# Reading a minibinder interface, one replacement at a time

The surface this binder covers combines strands, helices and loops, with acidic side chains lying close to aromatic and aliphatic ones. It belongs to a polymerase nucleotidyl transferase domain-containing protein from Chitinophaga eiseniae, and the sequence shown may be just one domain.

Target: MDLETIIQELKIVESNLVSIKPSIECYLFGSILTNPQLANDIDVLILYEDNRLLDIVKHEFNLLSTYYPIHLSCFTFSEQRELNFVKGQKALKIFSL

Starting binder: MREKLRAVLREARRLRDLMDPDSPEAGATREDVLAFIRFVRDTLGGDLPPNVAAFLDRFERSARSPEFNPGDRRARRYIAALVAYFEAELRQ

In silico complex, binder last:
């Protein structure tokens, strides 16, 4: 898969979520970063605060999943601070809303 | 290490389902949560990362609280976060 194409698709998701202001951060991690040509899945991480808006965010990624093999992982910001997932997975931040 | 992660993920998913009040399998107890935490510590042993160990300590303190309710959203977030963490570790 082409990493730049995936980043552009995620930026479209960002644009669809801007007006809702869901208070999230979006990252890529896994094989799409280290070896994109051989990656079979796209690992996406969402950090969130407000659970009420998370379903709307997940819906946007479910739409993208009809075209790309997205695997979505969601942590609250508190859980990320405790588990240190971003650093542990060497995740790349794509956007913050 | 991946074999150990598969074992703990399998148990984490089972506990998540037991803790889900909407599941036909619902009925997790404090003891089910404590047994799971012990299983993770025993299975990973010295391979248990300090950040996960600290997270398990918080989960255990919550489970030992007199107010602990396995079906609560807060209680279920602990297991949900652990499932997501172990899934991501195995995918790498």
């Amino acid at each position: 898969m082409d990493l730049e194409t995936i980043i552009q698709e995620l930026k479209i998701v960002e644009s669809n979520l801007v007006s809702i202001k869901p208070s999230i951060e979006c990252y890529l991690f896994g094989s799409i970063l280290t070896n994109p040509q051989l990656a079979n899945d796209i690992d996406v991480l969402i950090l969130y605060e407000d659970n009420r808006l998370l379903d709307i965010v997940k819906h946007e990624f479910n739409l993208l999943s009809t075209y790309y093999p997205i695997h979505l992982s969601c942590f609250t910001f508190s859980e990320q601070r405790e588990l240190n997932f971003v650093k542990g997975q060497k995740a790349l931040k794509i956007f913050s809303l | 290490m991946r074999e150990k992660l598969r074992a703990v993920l399998r148990e984490a998913r089972r506990l998540r389902d037991l803790m889900d009040p909407d599941s036909p399998e619902a009925g997790a107890t404090r003891e089910d949560v404590l047994a799971f935490i012990r299983f993770v510590r025993d299975t990973l042993g010295g391979d248990l990362p300090p950040n996960v160990a600290a997270f398990l300590d918080r989960f255990e303190r919550s489970a030992r609280s007199p107010e602990f309710n396995p079906g609560d959203r807060r209680a279920r977030r602990y297991i949900a976060a652990l499932v997501a963490y172990f899934e991501a570790e195995l995918r790498q």

The 92-residue minibinder meets the target with its third and fourth helices. All structures and outcomes here come from comparing computed interfaces, and none has been measured. Each candidate is made from the running best, initially the starting binder, and is compared with it.

## 1. R91H

Binder R91, on helix 4, forms salt bridges with target D41 and D43 and rests against target H71. What happens with histidine there?

The candidate comes out behind in the prediction. H91 makes only a hydrogen bond to D43. Shorter and mostly uncharged, histidine probably cannot serve both carboxylates as arginine does.

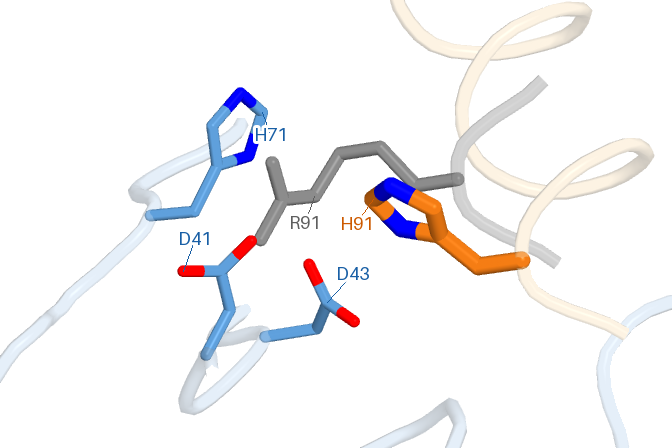
R91H beside target D41, D43 and H71, with the old side chain gray, the new one orange and the target's residues blue. In every panel, a dashed line is a polar contact in that particular model; the text counts only contacts that most of the models share.

## 2. F55I/R77K

Binder F55, on helix 3, packs against target E82 and L83, while R77, on helix 4, packs and pairs with target E79. How does the design take isoleucine and lysine in their places?

The calculation disfavors the pair. The binder shifts: I55 only grazes L83, and K77 lies against E79 and E82, pairing with the latter. Binder R73 gains a salt bridge to E79, but binder R58 trades its own with E82 for a backbone hydrogen bond, and binder N51 leaves target L83 for G88. Lost packing around L83 may be the cost, though neither replacement is isolated.

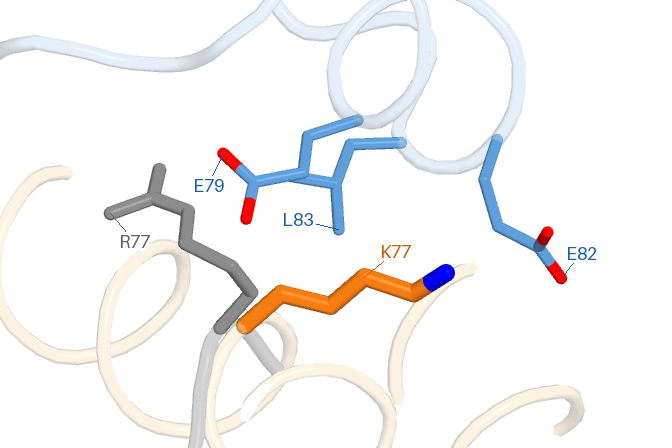
R77K with target E79, E82 and L83, the old binder laid onto the new pose.

## 3. R91S/Q92F

Binder R91 engages target D41, D43 and H71, and the terminal Q92 just brushes target Q89. What do serine and phenylalanine make of this end?

This candidate is expected to be a much weaker binder, and it cannot be placed reliably on the target. Losing the arginine's charge pairing is a plausible cause, but the phenylalanine may contribute.

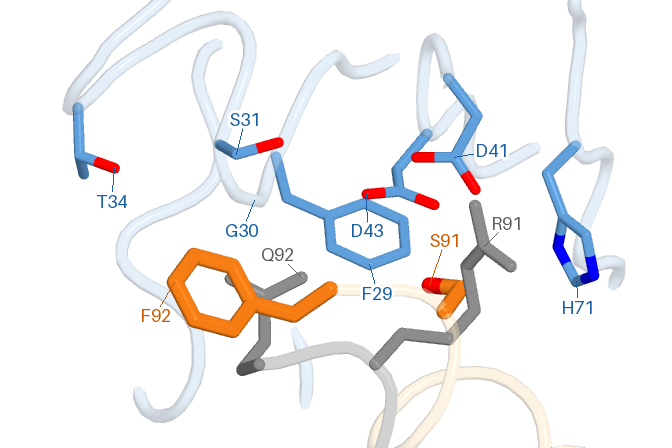
R91S/Q92F with nearby target residues, including F29, D41, D43 and H71.

## 4. R58I

Binder R58, on helix 3, lies against target E82 and forms a salt bridge with it. How does a branched hydrocarbon compare?

It falls far behind in the prediction, with no dependable binding arrangement. Isoleucine offers a carboxylate no partner, which suggests that arginine's long, charged side chain helps position helix 3.

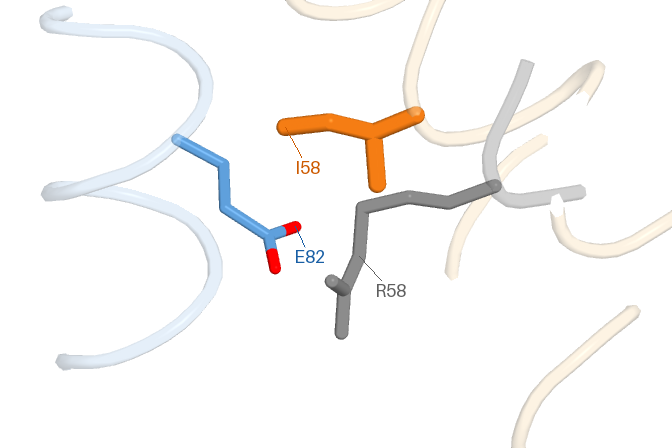
R58I beside target E82.

## 5. R58S/A88K

Here binder R58, the partner of target E82, becomes serine, and A88, which sits against target F85 from helix 4, becomes lysine. What follows from moving a positive charge this way?

The calculation strongly disfavors it and leaves the binder's placement uncertain. Given R58I, losing the arginine could be enough. Lysine might also crowd F85, but its separate effect is unknown.

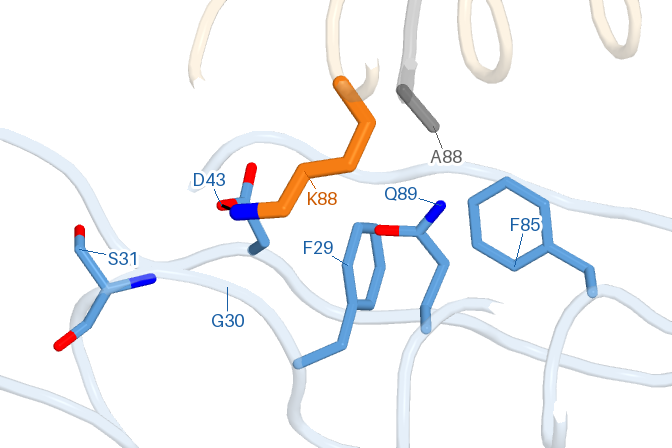
A88K among target residues including F29, D43, F85 and Q89.

## 6. R91N

Can asparagine, a small neutral amide, take over binder R91's contacts with target D41, D43 and H71?

A weaker binder is expected. N91 makes only marginal contact with D43, apparently lacking both the reach and the charge that this acidic patch invites.

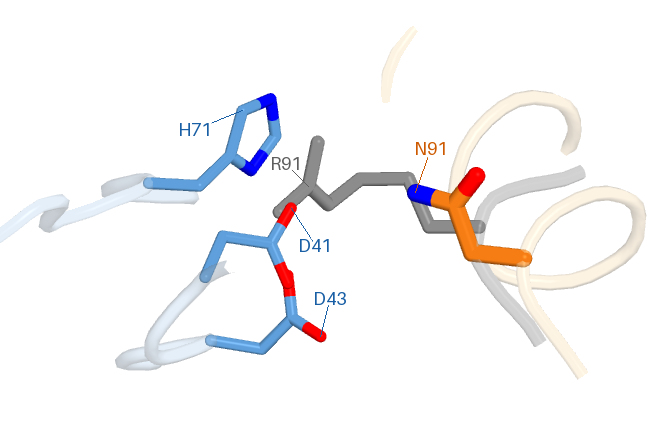
R91N near target D41, D43 and H71.

## 7. Y85L

Binder Y85, on helix 4, packs against target L83 and F85. What changes when leucine supplies the hydrophobic surface?

Leucine comes out behind in the prediction. It keeps the contact with L83 but loses F85, so the broad tyrosine ring probably covers this patch more fully.

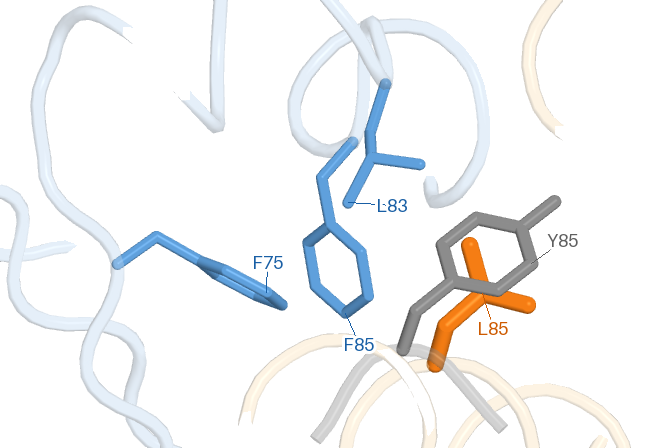
Y85L with target F75, L83 and F85.

## 8. N51D/Y85T

Binder N51, on helix 3, packs on target L83 and hydrogen-bonds to its backbone, while binder Y85 covers target L83 and F85. How do aspartate and threonine fare?

Together they are heavily disfavored by the calculation, which settles on no trustworthy complex. Aspartate cannot donate a hydrogen bond and brings negative charge near target E82, while threonine removes the ring. Either could be responsible.

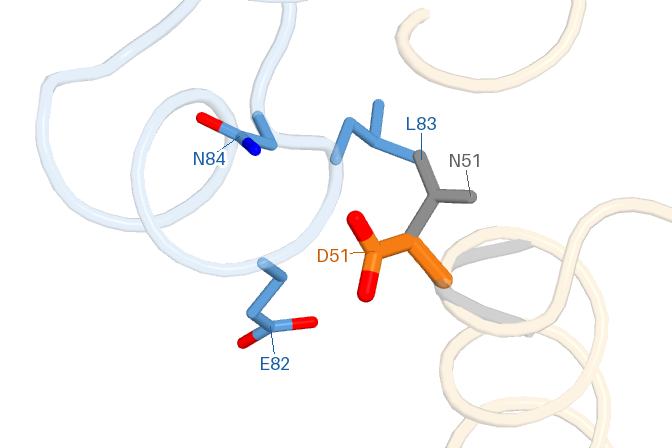
N51D near target E82, L83 and N84, the variant laid onto the earlier design's pose.

## 9. R91Q

Glutamine is a carbon longer than asparagine. What does it do in place of binder R91, the partner of target D41, D43 and H71?

The prediction puts it behind the running best. Q91 approaches D41 and D43 but scarcely engages them. Along with histidine and asparagine, it suggests that polarity is no substitute for a long, positive side chain.

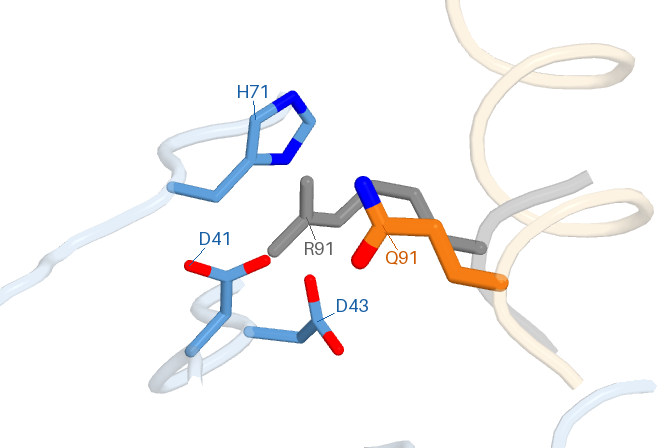
R91Q near target D41, D43 and H71.

## 10. E87Q/Q92T

Binder E87, on helix 4, only skims target H71, as binder Q92 does target Q89. What comes of glutamine and threonine at these peripheral positions?

The pair is disfavored by the calculation. Yet Q87 gains a hydrogen bond to H71, and T92 stays in light contact with Q89. The contacts do not explain the result.

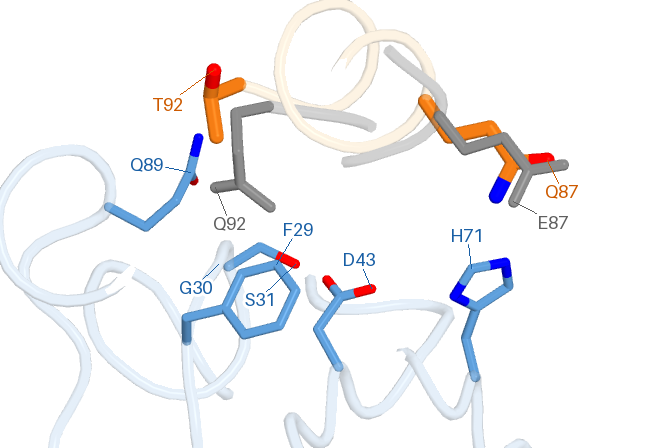
E87Q/Q92T with target residues including F29, D43, H71 and Q89.

## 11. Y85N

What if binder Y85, lying against target L83 and F85, becomes asparagine?

The design is expected to bind far more weakly, and its position on the target becomes unclear. Leucine cost less, so hydrophobic bulk appears to matter here, and a small amide supplies little.

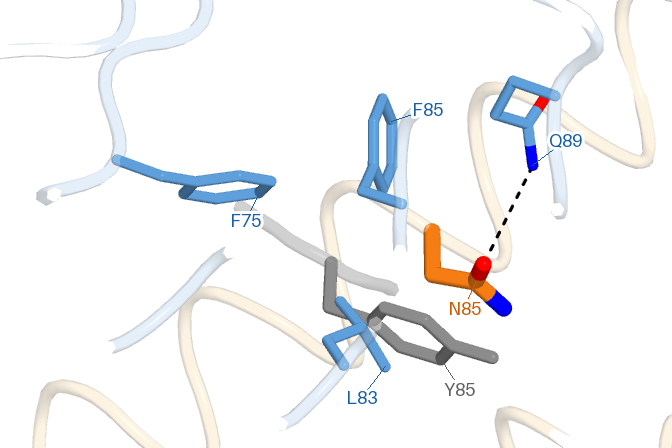
Y85N with target F75, L83, F85 and Q89.

## 12. A84Q

Binder A84, on helix 4, touches target F75, part of a strand. How does the longer, polar glutamine sit there?

It comes out ahead in the prediction, and A84Q becomes the running best. Q84 keeps F75, adds packing on target S73 and hydrogen-bonds to the backbone of target C74. It probably fills space that alanine left open while satisfying an exposed backbone group on the strand.

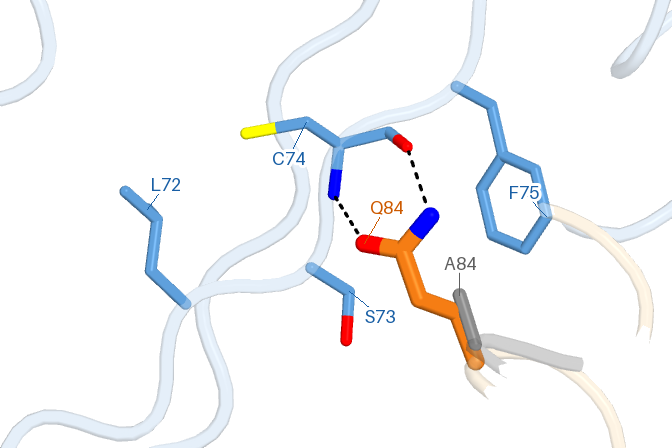
A84Q beside target L72, S73, C74 and F75.

## 13. R77K

In the running best, binder R77 forms a salt bridge with target E79. Is lysine, carrying the same charge, equivalent?

The calculation disfavors lysine. K77 retains the salt bridge and adds a hydrogen bond to target Y48, but binder A81 no longer packs on E79. That loss may explain the result, and it hints that side-chain shape matters along with charge.

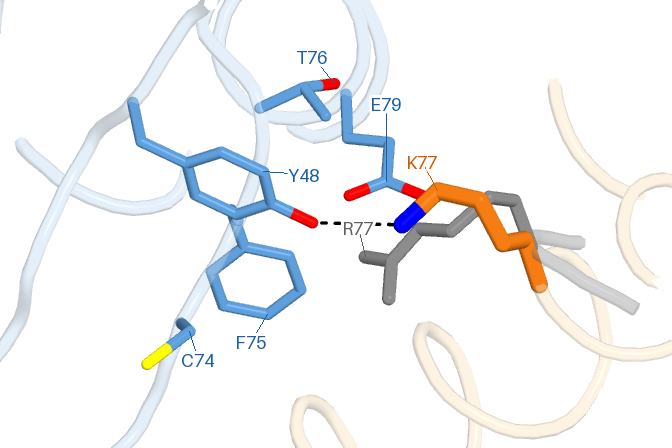
R77K with target Y48, C74, F75, T76 and E79.

## 14. F55Y

Binder F55 rests on target E82 and L83. What does adding a hydroxyl to its ring do?

The two designs come out about level in the prediction, so the running best keeps phenylalanine. Y55 packs on the same residues, suggesting that the ring does the work and the hydroxyl adds little.

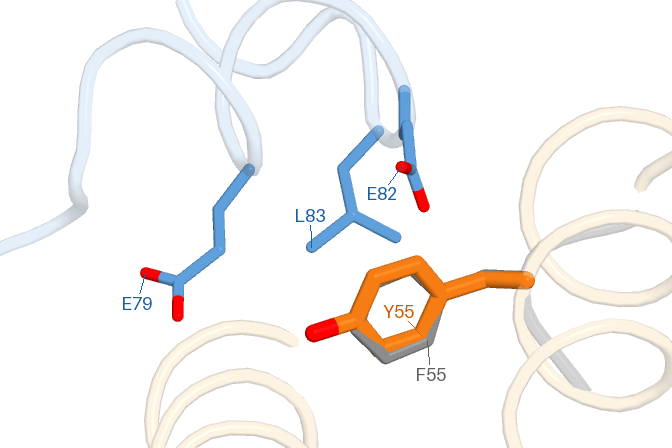
F55Y beside target E79, E82 and L83.

## 15. R58E/Q92L

Binder R58 pairs with target E82, and Q92 now packs on target Q89 and hydrogen-bonds to it. What is the effect of glutamate and leucine?

This candidate is expected to be a weaker binder. E58 has no persistent contact with the target, consistent with repulsion from E82, and L92 keeps the packing without the hydrogen bond. The contacts do not show why this costs less than R58I did in the starting binder.

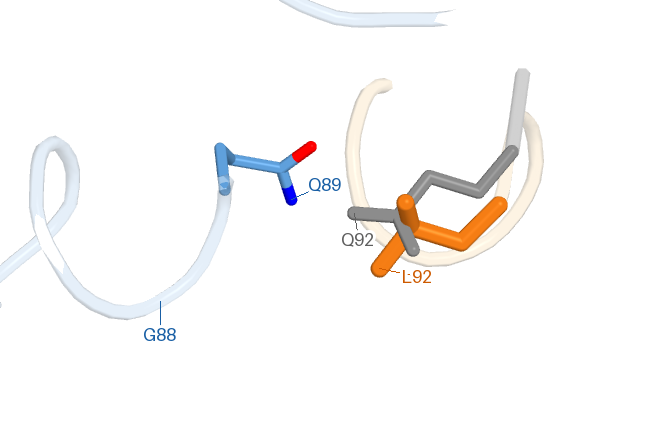
Q92L beside target G88 and Q89.

## 16. F55L/Y85R

Binder F55 covers target E82 and L83, and binder Y85 now rests on target F85. How does the interface respond to leucine and arginine?

The prediction places the pair far behind and yields no convincing docked structure. Removing both rings probably strips much of the hydrophobic packing, though each replacement's share is unknown.

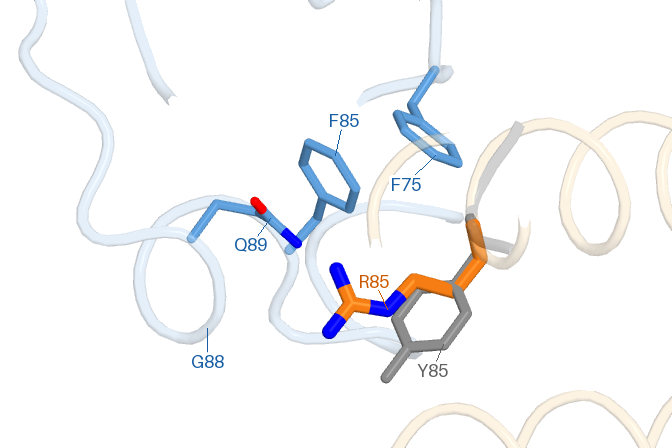
Y85R with target F75, F85, G88 and Q89, the variant laid onto the earlier design's pose.

## 17. N51Q

In the running best, binder N51 simply packs against target L83. What happens when its amide is extended by a carbon?

Glutamine is favored by the calculation, and N51Q joins A84Q in the running best. Q51 packs on L83 too, so the contacts offer no clear explanation. Glutamine's greater preference for helices may help.

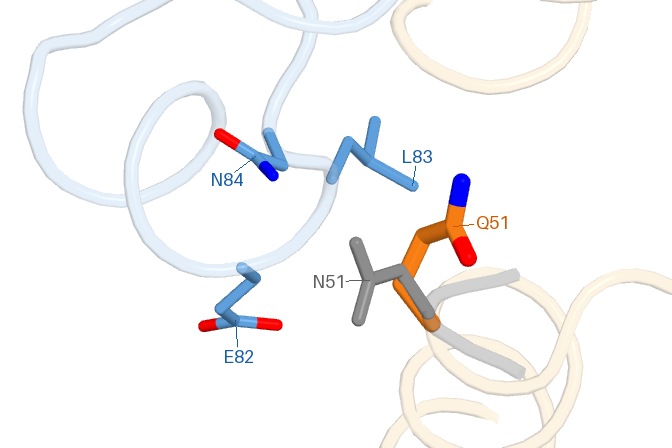
N51Q near target E82, L83 and N84.

## 18. R73K/R77S

On helix 4, binder R73 packs on the target's N51 and hydrogen-bonds to it. Binder R77 pairs with target E79 and now also bonds to the backbone of target C74. Where do lysine and serine leave the design?

It is expected to be a far weaker binder, with no well-defined placement. Serine has neither the charge nor the length to repeat R77's contacts, a likely cause, although R73K may add to the loss.

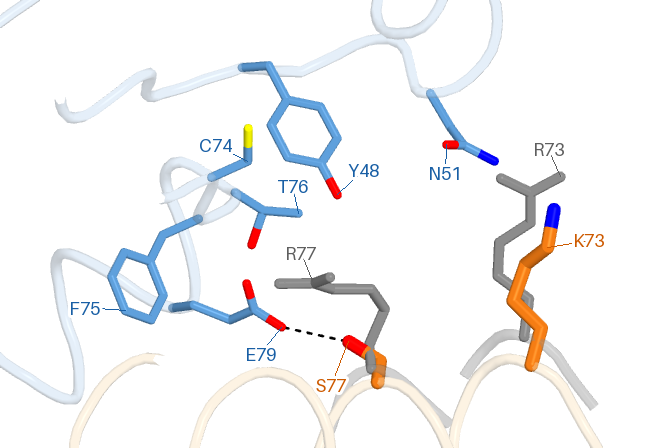
R73K/R77S with target Y48, N51, C74, F75, T76 and E79.

## 19. R73Y/Q92R

Binder R73 packs and hydrogen-bonds with target N51, and binder Q92 does likewise with target Q89. What do tyrosine and arginine bring?

The pair comes out ahead in the prediction and is carried forward. Y73 preserves the contacts with N51 and adds a hydrogen bond to target Y48, while R92 exchanges Q89 for a hydrogen bond to the backbone of target G88. Either new bond could help, and the credit cannot be divided.

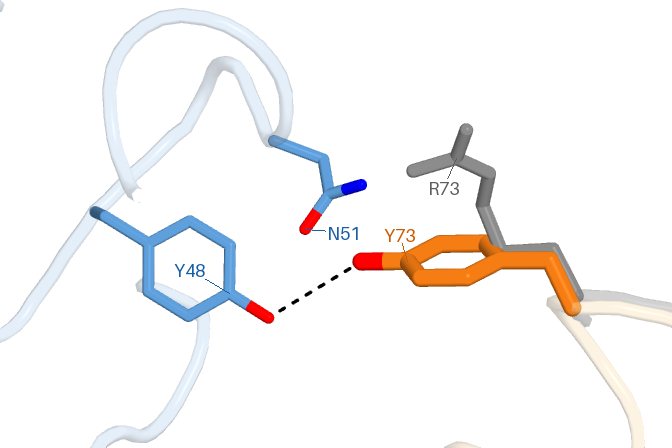
R73Y beside target Y48 and N51.

## The resulting design

The best design overall carries N51Q/R73Y/A84Q/Q92R. It is expected to be a much stronger binder than the starting one, and its interface is predicted with confidence.

Final binder: MREKLRAVLREARRLRDLMDPDSPEAGATREDVLAFIRFVRDTLGGDLPPQVAAFLDRFERSARSPEFNPGDYRARRYIAALVQYFEAELRR

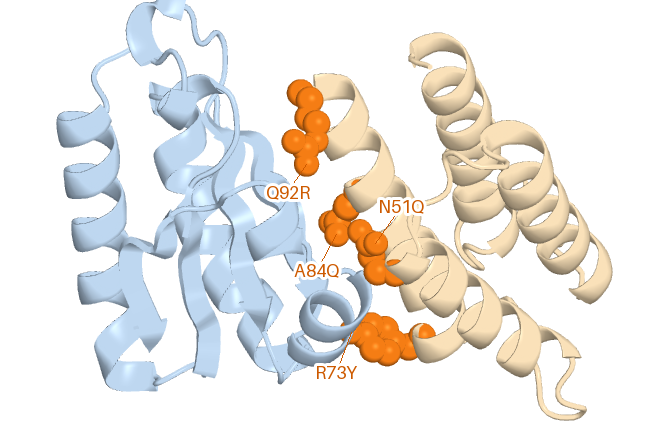
The whole final complex, with the target pale blue, the binder pale orange and the side chains that differ from the start as orange spheres.

## What this target wants

The predictions favor arginines facing the target's acids: binder R58 at E82, R77 at E79, and R91 at D41 and D43. Every candidate that replaced one fell behind, even with lysine at 77.

They also favor aromatic cover for target L83 and F85, with phenylalanine or tyrosine at binder position 55 and tyrosine at 85. Binder A81 and A88 pack closely on target F75 and F85 respectively, though neither was varied alone, and binder E89 hydrogen-bonds to target Q89.

Glutamine is favored at binder position 84, where it reaches the target's strand backbone, and at 51, beside target L83. Y73 and R92 are supported only as a pair.

The calculations argue against shortening or neutralizing the arginines at 58, 77 and 91, and against giving up the rings, especially for a small polar residue at 85. They also caution against judging by a new hydrogen bond alone, since candidates with Q87 or K77 gained one and still came out behind.